Biochemist: A tryptophan sits on a strand at this site, with helices and loops around it. The target is a DUF3303 family protein from a Mycobacterium species, possibly just one domain, and the binder is a 93-residue minibinder.

The target sequence is MKYVLEWRIRPGIGGQQAEADTQRAVELYSKWQPKVSILQFVGRIDAEGGFMVCEADNPADILEGTAKLANYVQYTCHPVVDVADWVQAGQEGIDFRKGIG

The binder starts as SDEDKELVFDAKLEFIEVDDPNEDRLILRLKYVANGAIVTHTIRQKYRDGRVVELTITPKLENGKKLSPEVMQHADGIAQFAASLEAAARRNQ

Structural biologist: Every structure and binding effect we discuss is a prediction, not an experimental finding. Mutations are always in the binder, and each mutant is compared with the parent sequence, the best design so far.

Biochemist: Take S84Q+A88Q, both in the binder's helix. The starting design has no reliable placement on the target, so neither old residue has known contacts. Is binding impaired?

Structural biologist: Not at all; it's predicted to be greatly enhanced, and this becomes the parent sequence. Gln84 lies against the target's Trp7, Ala47 and Gly49, hydrogen bonding to the Gly49 backbone, while Gln88 meets target Ile9. The longer side chains may anchor the helix, though their contributions can't be separated here.

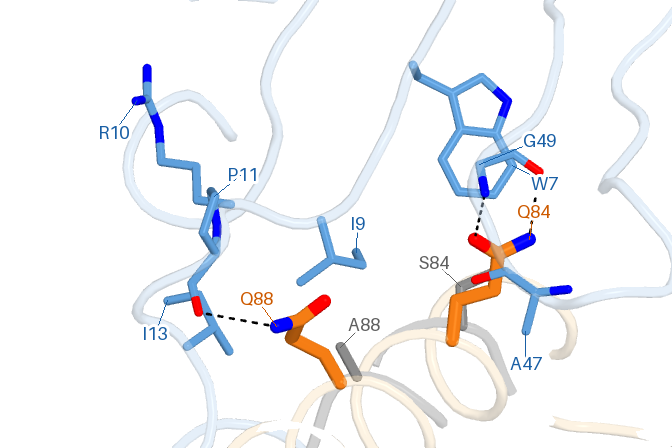
S84Q+A88Q near target Trp7, Ile9, Ala47 and Gly49, with old side chains gray, new ones orange and target residues blue. The close-ups each come from a single predicted structure, whose polar contacts are dashed; the text goes by what most predictions agree on, which may be fewer bonds.

Biochemist: Binder Val8 has no lasting contact, and Ala87 grazes target Ala47. Verdict on V8I+A87K?

Structural biologist: Highly detrimental in the prediction, with no credible complex left. Lysine might crowd that target loop, but such sparse contacts explain little.

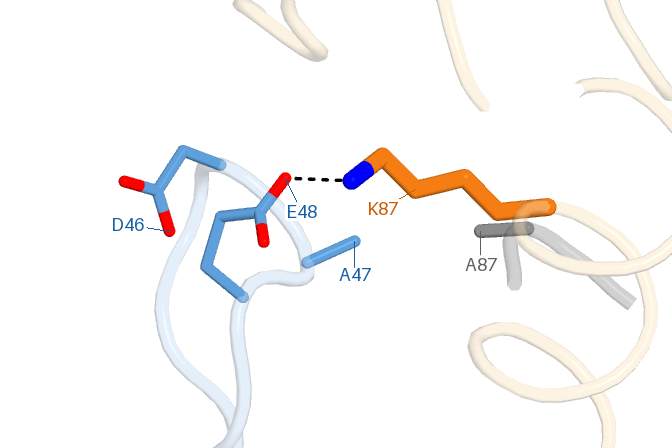
A87K beside target Asp46, Ala47 and Glu48.

Biochemist: Binder Gln73 rests on target Ile38, Gln40 and Phe41 and hydrogen bonds to the Leu39 backbone. Binder Phe81 meets target Tyr29 and Val73. Rate Q73K+F81G: helps, hurts, or neutral?

Structural biologist: It hurts predicted binding badly, and the placement becomes uncertain. Glycine removes an aromatic ring and tends to destabilize helices, while lysine lacks glutamine's amide. Either could be responsible.

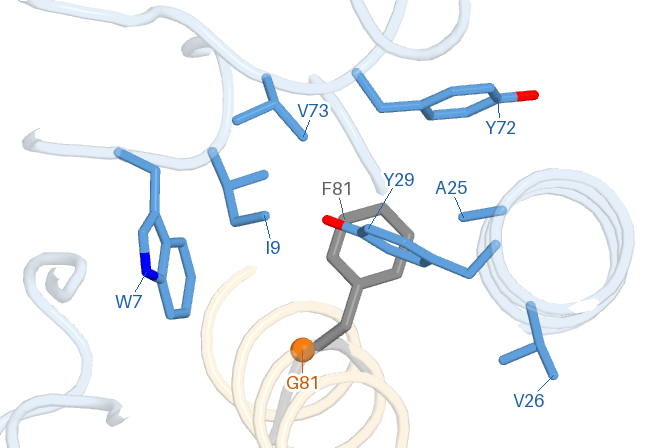
F81G near target Tyr29 and Val73.

Biochemist: Binder His74 leans on target Tyr29, and Gln88 on target Ile9. Does H74M+Q88R show enhanced affinity over the parent sequence?

Structural biologist: No, predicted affinity is sharply diminished, without a dependable binding mode. Losing the ring beside Tyr29 may matter, but this pair alone can't clear the arginine.

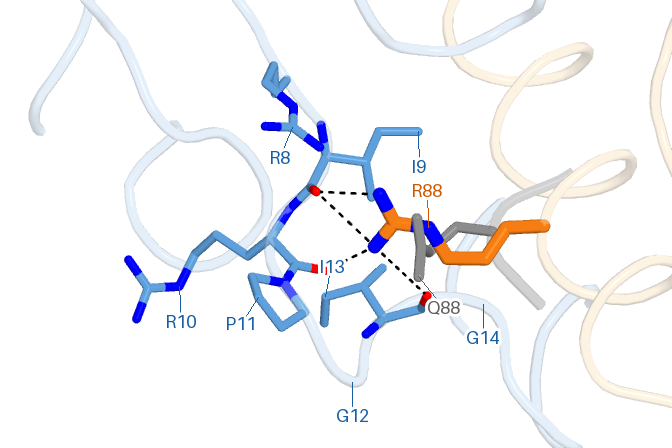
Q88R beside target Ile9, Arg10 and Ile13.

Biochemist: Say we engineer in L13M+F81L+Q84H+A89E. Binder Leu13 touches target Gln23 and Ala89 touches target Gly14, with Phe81 and Gln84 placed as before. Gain, loss, or no real change?

Structural biologist: A predicted loss. Met13 adds target Thr22 and Val26, and His84 keeps the backbone hydrogen bond while adding Ile9. But Leu81 trades Val73 for Ala25, and Glu89 loses touch with the target. Giving up the ring at 81 and the close approach at 89 may outweigh those additions.

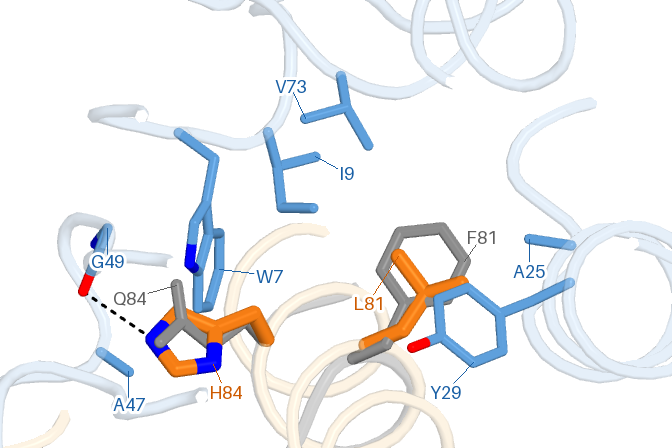
Q84H and F81L near target Trp7, Ile9, Ala25 and Tyr29.

Biochemist: Binder Lys5 and Phe15 have no persistent partners, Ala11 brushes target Val26 and Ser30, and His74 sits against target Tyr29. Is complex formation favoured or disfavoured by K5H+A11N+F15H+H74Q?

Structural biologist: Strongly disfavoured in the model, which finds no convincing arrangement. Again the ring at 74 is gone, although the other mutations could also disturb the binder's fold or fit.

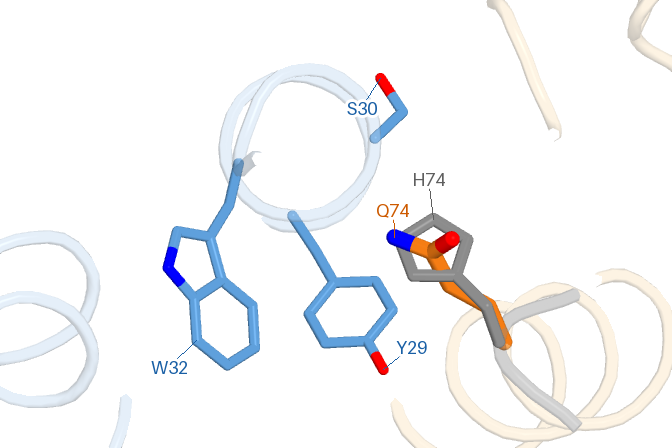
H74Q near target Tyr29, Ser30 and Trp32.

Biochemist: Binder Phe15 and Leu28 make no stable target contact, Leu55 skims target Ile45, and Gln84 lies by target Trp7. Is binding impaired by F15H+L28Q+L55A+Q84E?

Structural biologist: Yes, severely impaired in the prediction, with no trustworthy complex. Glutamate can't donate glutamine's hydrogen bond to the Gly49 backbone, and it brings negative charge near target Glu48. Replacing hydrophobic strand residues may also weaken the binder's core.

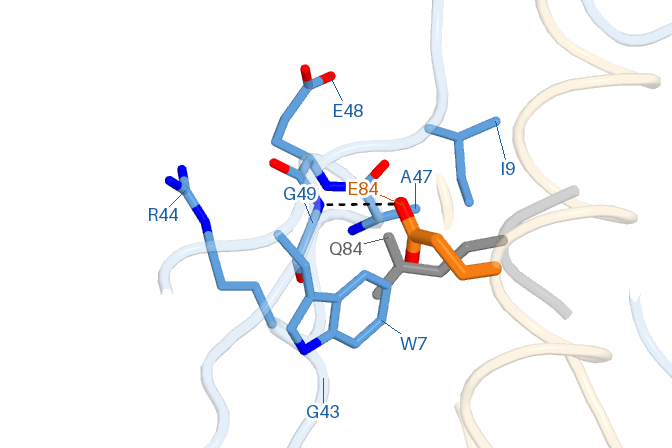
Q84E near target Trp7, Glu48 and Gly49.

Biochemist: Verdict on H74Q+Q84I, which replaces the histidine against target Tyr29 and the glutamine bonded to target Gly49?

Structural biologist: Very detrimental, as modelled; the binder has no clear position. Isoleucine is branched and offers no side-chain hydrogen bond, but H74Q also appears in an earlier unfavourable mutant, so the blame is unresolved.

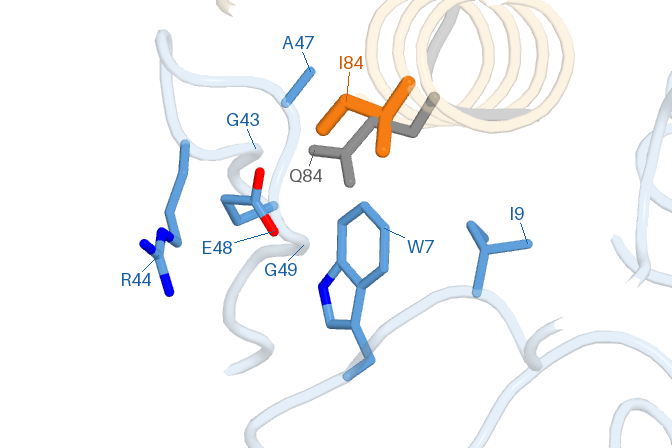
Q84I near target Trp7, Ala47 and Gly49.

Biochemist: Binder Ile78 touches target Val26, Tyr29 and Ser30, and Gln88 touches target Ile9. Rate I78L+Q88R: helps, hurts, or neutral?

Structural biologist: About neutral by prediction, so the parent sequence stays. Leu78 keeps the same neighbours. Arg88 still meets Ile9 and hydrogen bonds to the target backbone at Ile9, Arg10 and Ile13, for no net benefit. Since arginine is tolerated here, H74M looks the likelier culprit in H74M+Q88R.

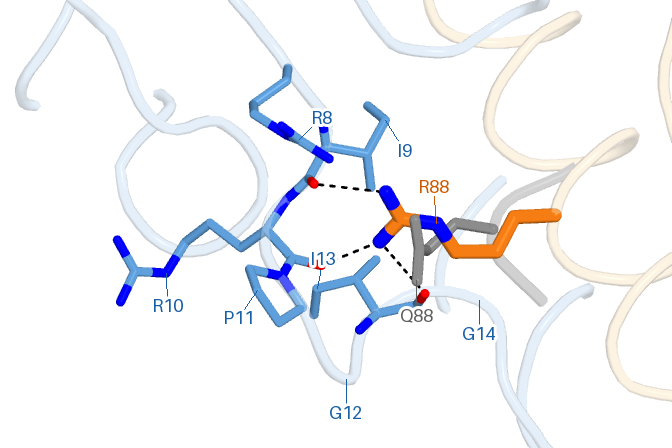
Q88R with target Ile9, Arg10 and Ile13.

Biochemist: Binder Ala11 lightly contacts target Val26 and Ser30, while Gln80 rests against target Trp7 and Gly43. Does A11L+Q80R show enhanced affinity?

Structural biologist: No, the computed affinity is greatly diminished, and no placement is reliable. Both side chains grow, so crowding is plausible at either position.

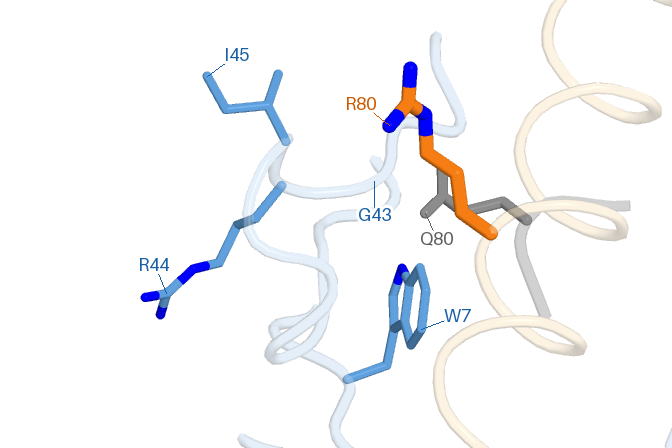
Q80R near target Trp7, Gly43 and Arg44.

Biochemist: Say we introduce V52F+Q80M. Binder Val52 meets target Asp46 and Ala47, and Gln80 meets Trp7 and Gly43. Gain, loss, or no real change?

Structural biologist: A loss is expected. Phe52 adds target Ile45, and Met80 adds Phe41 and Val42, so the contacts don't explain it. Possibly the exposed backbone around Gly43 suits an amide better than a nonpolar side chain.

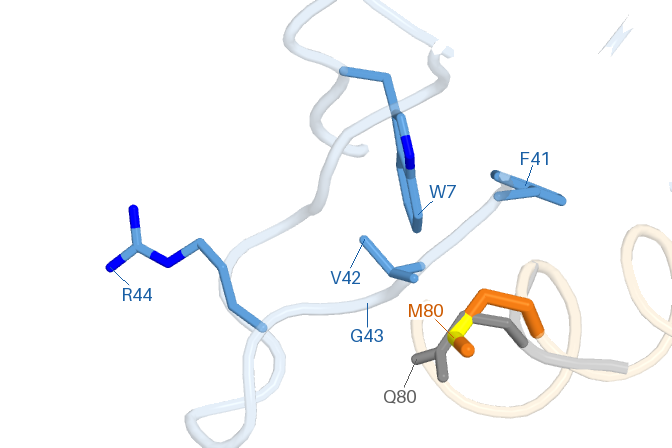
Q80M beside target Trp7, Phe41, Val42 and Gly43.

Biochemist: Binder Leu7, in a loop, just reaches target Gln33, and Gln84 still contacts target Trp7, Ala47 and Gly49. Is complex formation favoured or disfavoured by L7Y+Q84S?

Structural biologist: Favoured in the prediction, and this becomes the parent sequence. Tyr7 rests on target Pro34 and hydrogen bonds through its backbone to Gln33. Ser84 touches Trp7 and Ile9 and bonds to the Ala47 backbone. Binder Val8 now meets target Lys31, and Phe9 forms a backbone-to-backbone hydrogen bond with target Ser30, although the helix loses contact with Val26 and Gly14. Tyrosine against proline may steady the loop, but neither mutation is isolated. Serine is the starting residue, so glutamine at 84 appears dispensable.

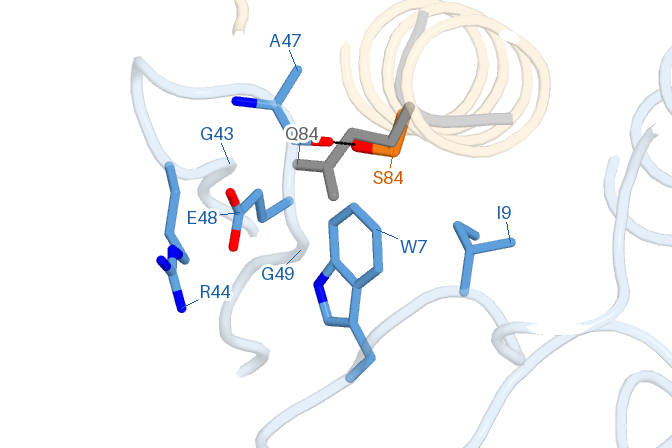
Q84S near target Trp7, Ile9 and Ala47.

Biochemist: Binder Asp4 grazes target Gln33, and Ser84 has that bond to target Ala47. Is binding impaired by D4L+S84L?

Structural biologist: Yes, heavily impaired in the model, leaving no well-defined complex. Serine, glutamine and histidine at 84 can all donate a hydrogen bond to the target backbone, whereas leucine, isoleucine and charged glutamate can't. That suggests a need for a donor, though other mutations accompany each.

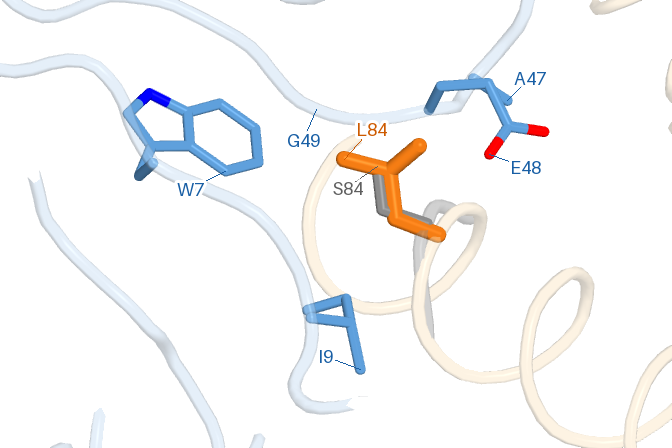
S84L near target Trp7, Ile9 and Ala47.

Biochemist: Binder Ala11 is at the fringe of target Val26 and Ser30, and Leu85 nestles among target Ile9, Thr22 and Ala25. Verdict on A11V+L85F?

Structural biologist: Strongly detrimental, by prediction. Val11 remains marginal, while Phe85 also reaches target Ile13, Asp21 and Tyr72. Meanwhile binder Val8 loses Lys31 and Gln33, and Phe9 loses its backbone pairing with Ser30. Extra bulk at either position may shift the binder and pull that segment away.

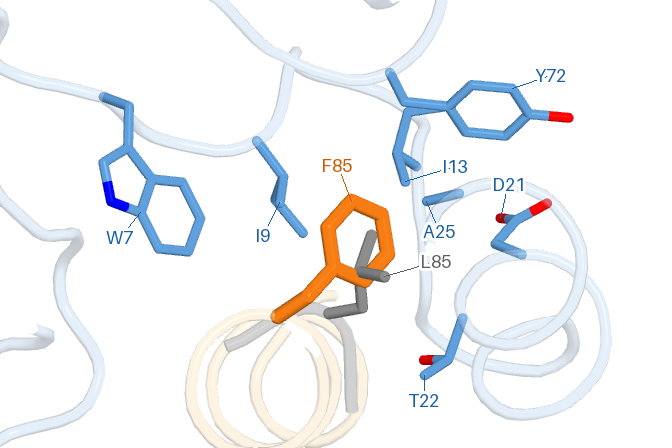
L85F among target Ile9, Ile13, Asp21, Thr22, Ala25 and Tyr72.

Biochemist: Binder Val18, Tyr32 and Thr56 have no regular target contacts, and His74 now only brushes target Pro34 and Ile38. Rate V18T+Y32Q+T56V+H74W: helps, hurts, or neutral?

Structural biologist: It helps predicted binding, and all four mutations pass into the parent sequence. Trp74 settles among target Tyr29, Trp32, Pro34, Ile38, Phe41 and Met52, and binder Gln73 gains a hydrogen bond to the Phe41 backbone. A broad ring plausibly suits this aromatic, hydrophobic pocket better than histidine, methionine or glutamine. The other new residues stay off the interface, but could contribute through the fold.

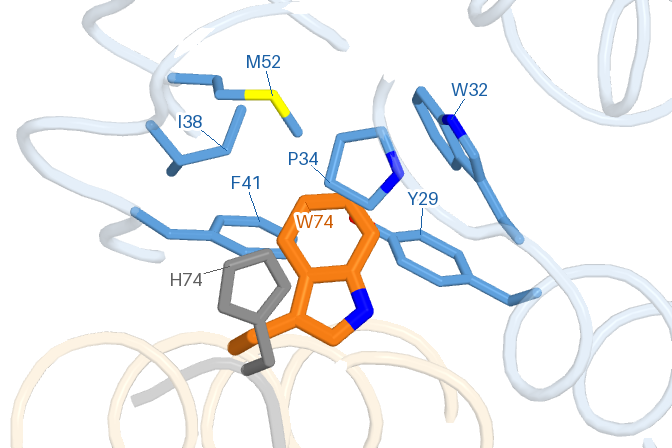
H74W among target Tyr29, Trp32, Pro34, Ile38, Phe41 and Met52.

Biochemist: Binder Gln73 hydrogen bonds to the target backbone at Leu39 and Phe41, and Asn92 does so at Pro11 and Ile13. Does Q73Y+N92I show enhanced affinity over the parent sequence?

Structural biologist: No, predicted affinity is diminished. Tyr73 only skims Leu39 and Phe41, and Ile92 lies against target Gly12 and Gly14. Both lose their hydrogen bonds, and binder Gln80 loses one to Gly43. Exposed target backbone probably needs those amide partners.

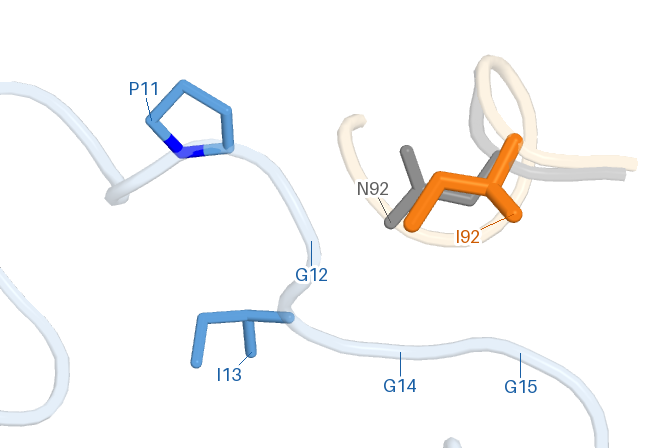
N92I beside target Pro11, Gly12, Ile13 and Gly14.

Biochemist: Say we make V8M+L55V+A83D+L85H. Binder Val8 touches target Lys31 and Gln33, Leu55 grazes Ile45 and Ala47, Ala83 grazes Ala47, and Leu85 contacts Ile9, Thr22 and Ala25. Gain, loss, or no real change?

Structural biologist: A modelled loss. Met8 keeps the same partners, and Val55 and Asp83 remain peripheral. His85 adds target Ile13 and Asp21 and hydrogen bonds to Thr22, but binder Gln73 loses its bond to Phe41, and Glu86 and Ala89 lose contacts. As with phenylalanine, a ring at 85 may fit less well than leucine, though it isn't tested alone.

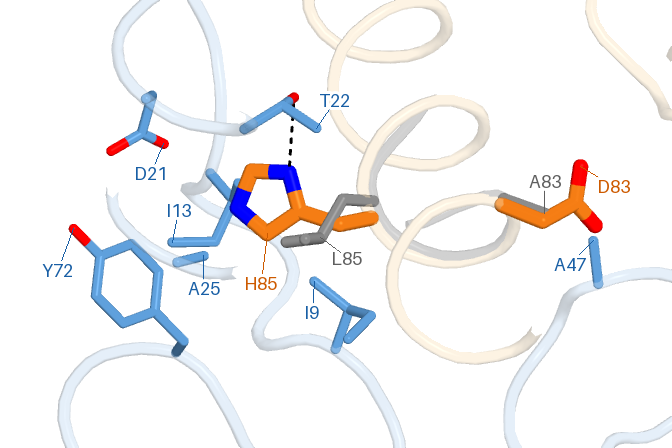
L85H and A83D near target Ile9, Asp21, Thr22 and Ala47.

Biochemist: Which design comes out best overall?

Structural biologist: The one carrying L7Y+V18T+Y32Q+T56V+H74W+A88Q, with serine restored at 84. Its predicted binding is far better than the starting design's, and its interface is modelled with confidence.

Its sequence is SDEDKEYVFDAKLEFIETDDPNEDRLILRLKQVANGAIVTHTIRQKYRDGRVVELVITPKLENGKKLSPEVMQWADGIAQFAASLEAQARRNQ

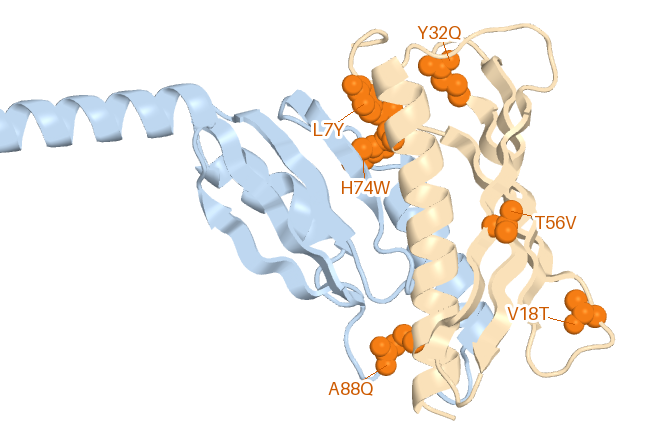
The whole final complex, with the target pale blue, the binder pale orange and side chains that differ from the start as orange spheres.

Biochemist: So what does this target want from a binder?

Structural biologist: The predictions favour a helix that combines hydrophobic anchors with partners for exposed target backbone. The anchors are binder Trp74 in the pocket by target Trp32 and Phe41, Ile78 or leucine against Tyr29, Phe81 between Tyr29 and Val73, and Leu85 by Ile9 and Ala25. The hydrogen-bond donors are binder Gln73, Gln80 and Ser84, facing the target backbone from Leu39 to Ala47, and Gln88 and Asn92, facing the Pro11 loop.

Alongside the helix, binder Tyr7 lies on target Pro34 and the Phe9 backbone pairs with Ser30. Salt bridges join binder Asp10 to target Lys31 and binder Arg91 to target Glu48.

Since every mutant combines mutations, the cautions are inferences. The predictions argue against removing the rings at binder positions 74 and 81, putting nonpolar or acidic side chains at 84, replacing the amides at 73, 80 and 92, and enlarging 11 or 85. Touching more of the target doesn't by itself improve predicted binding.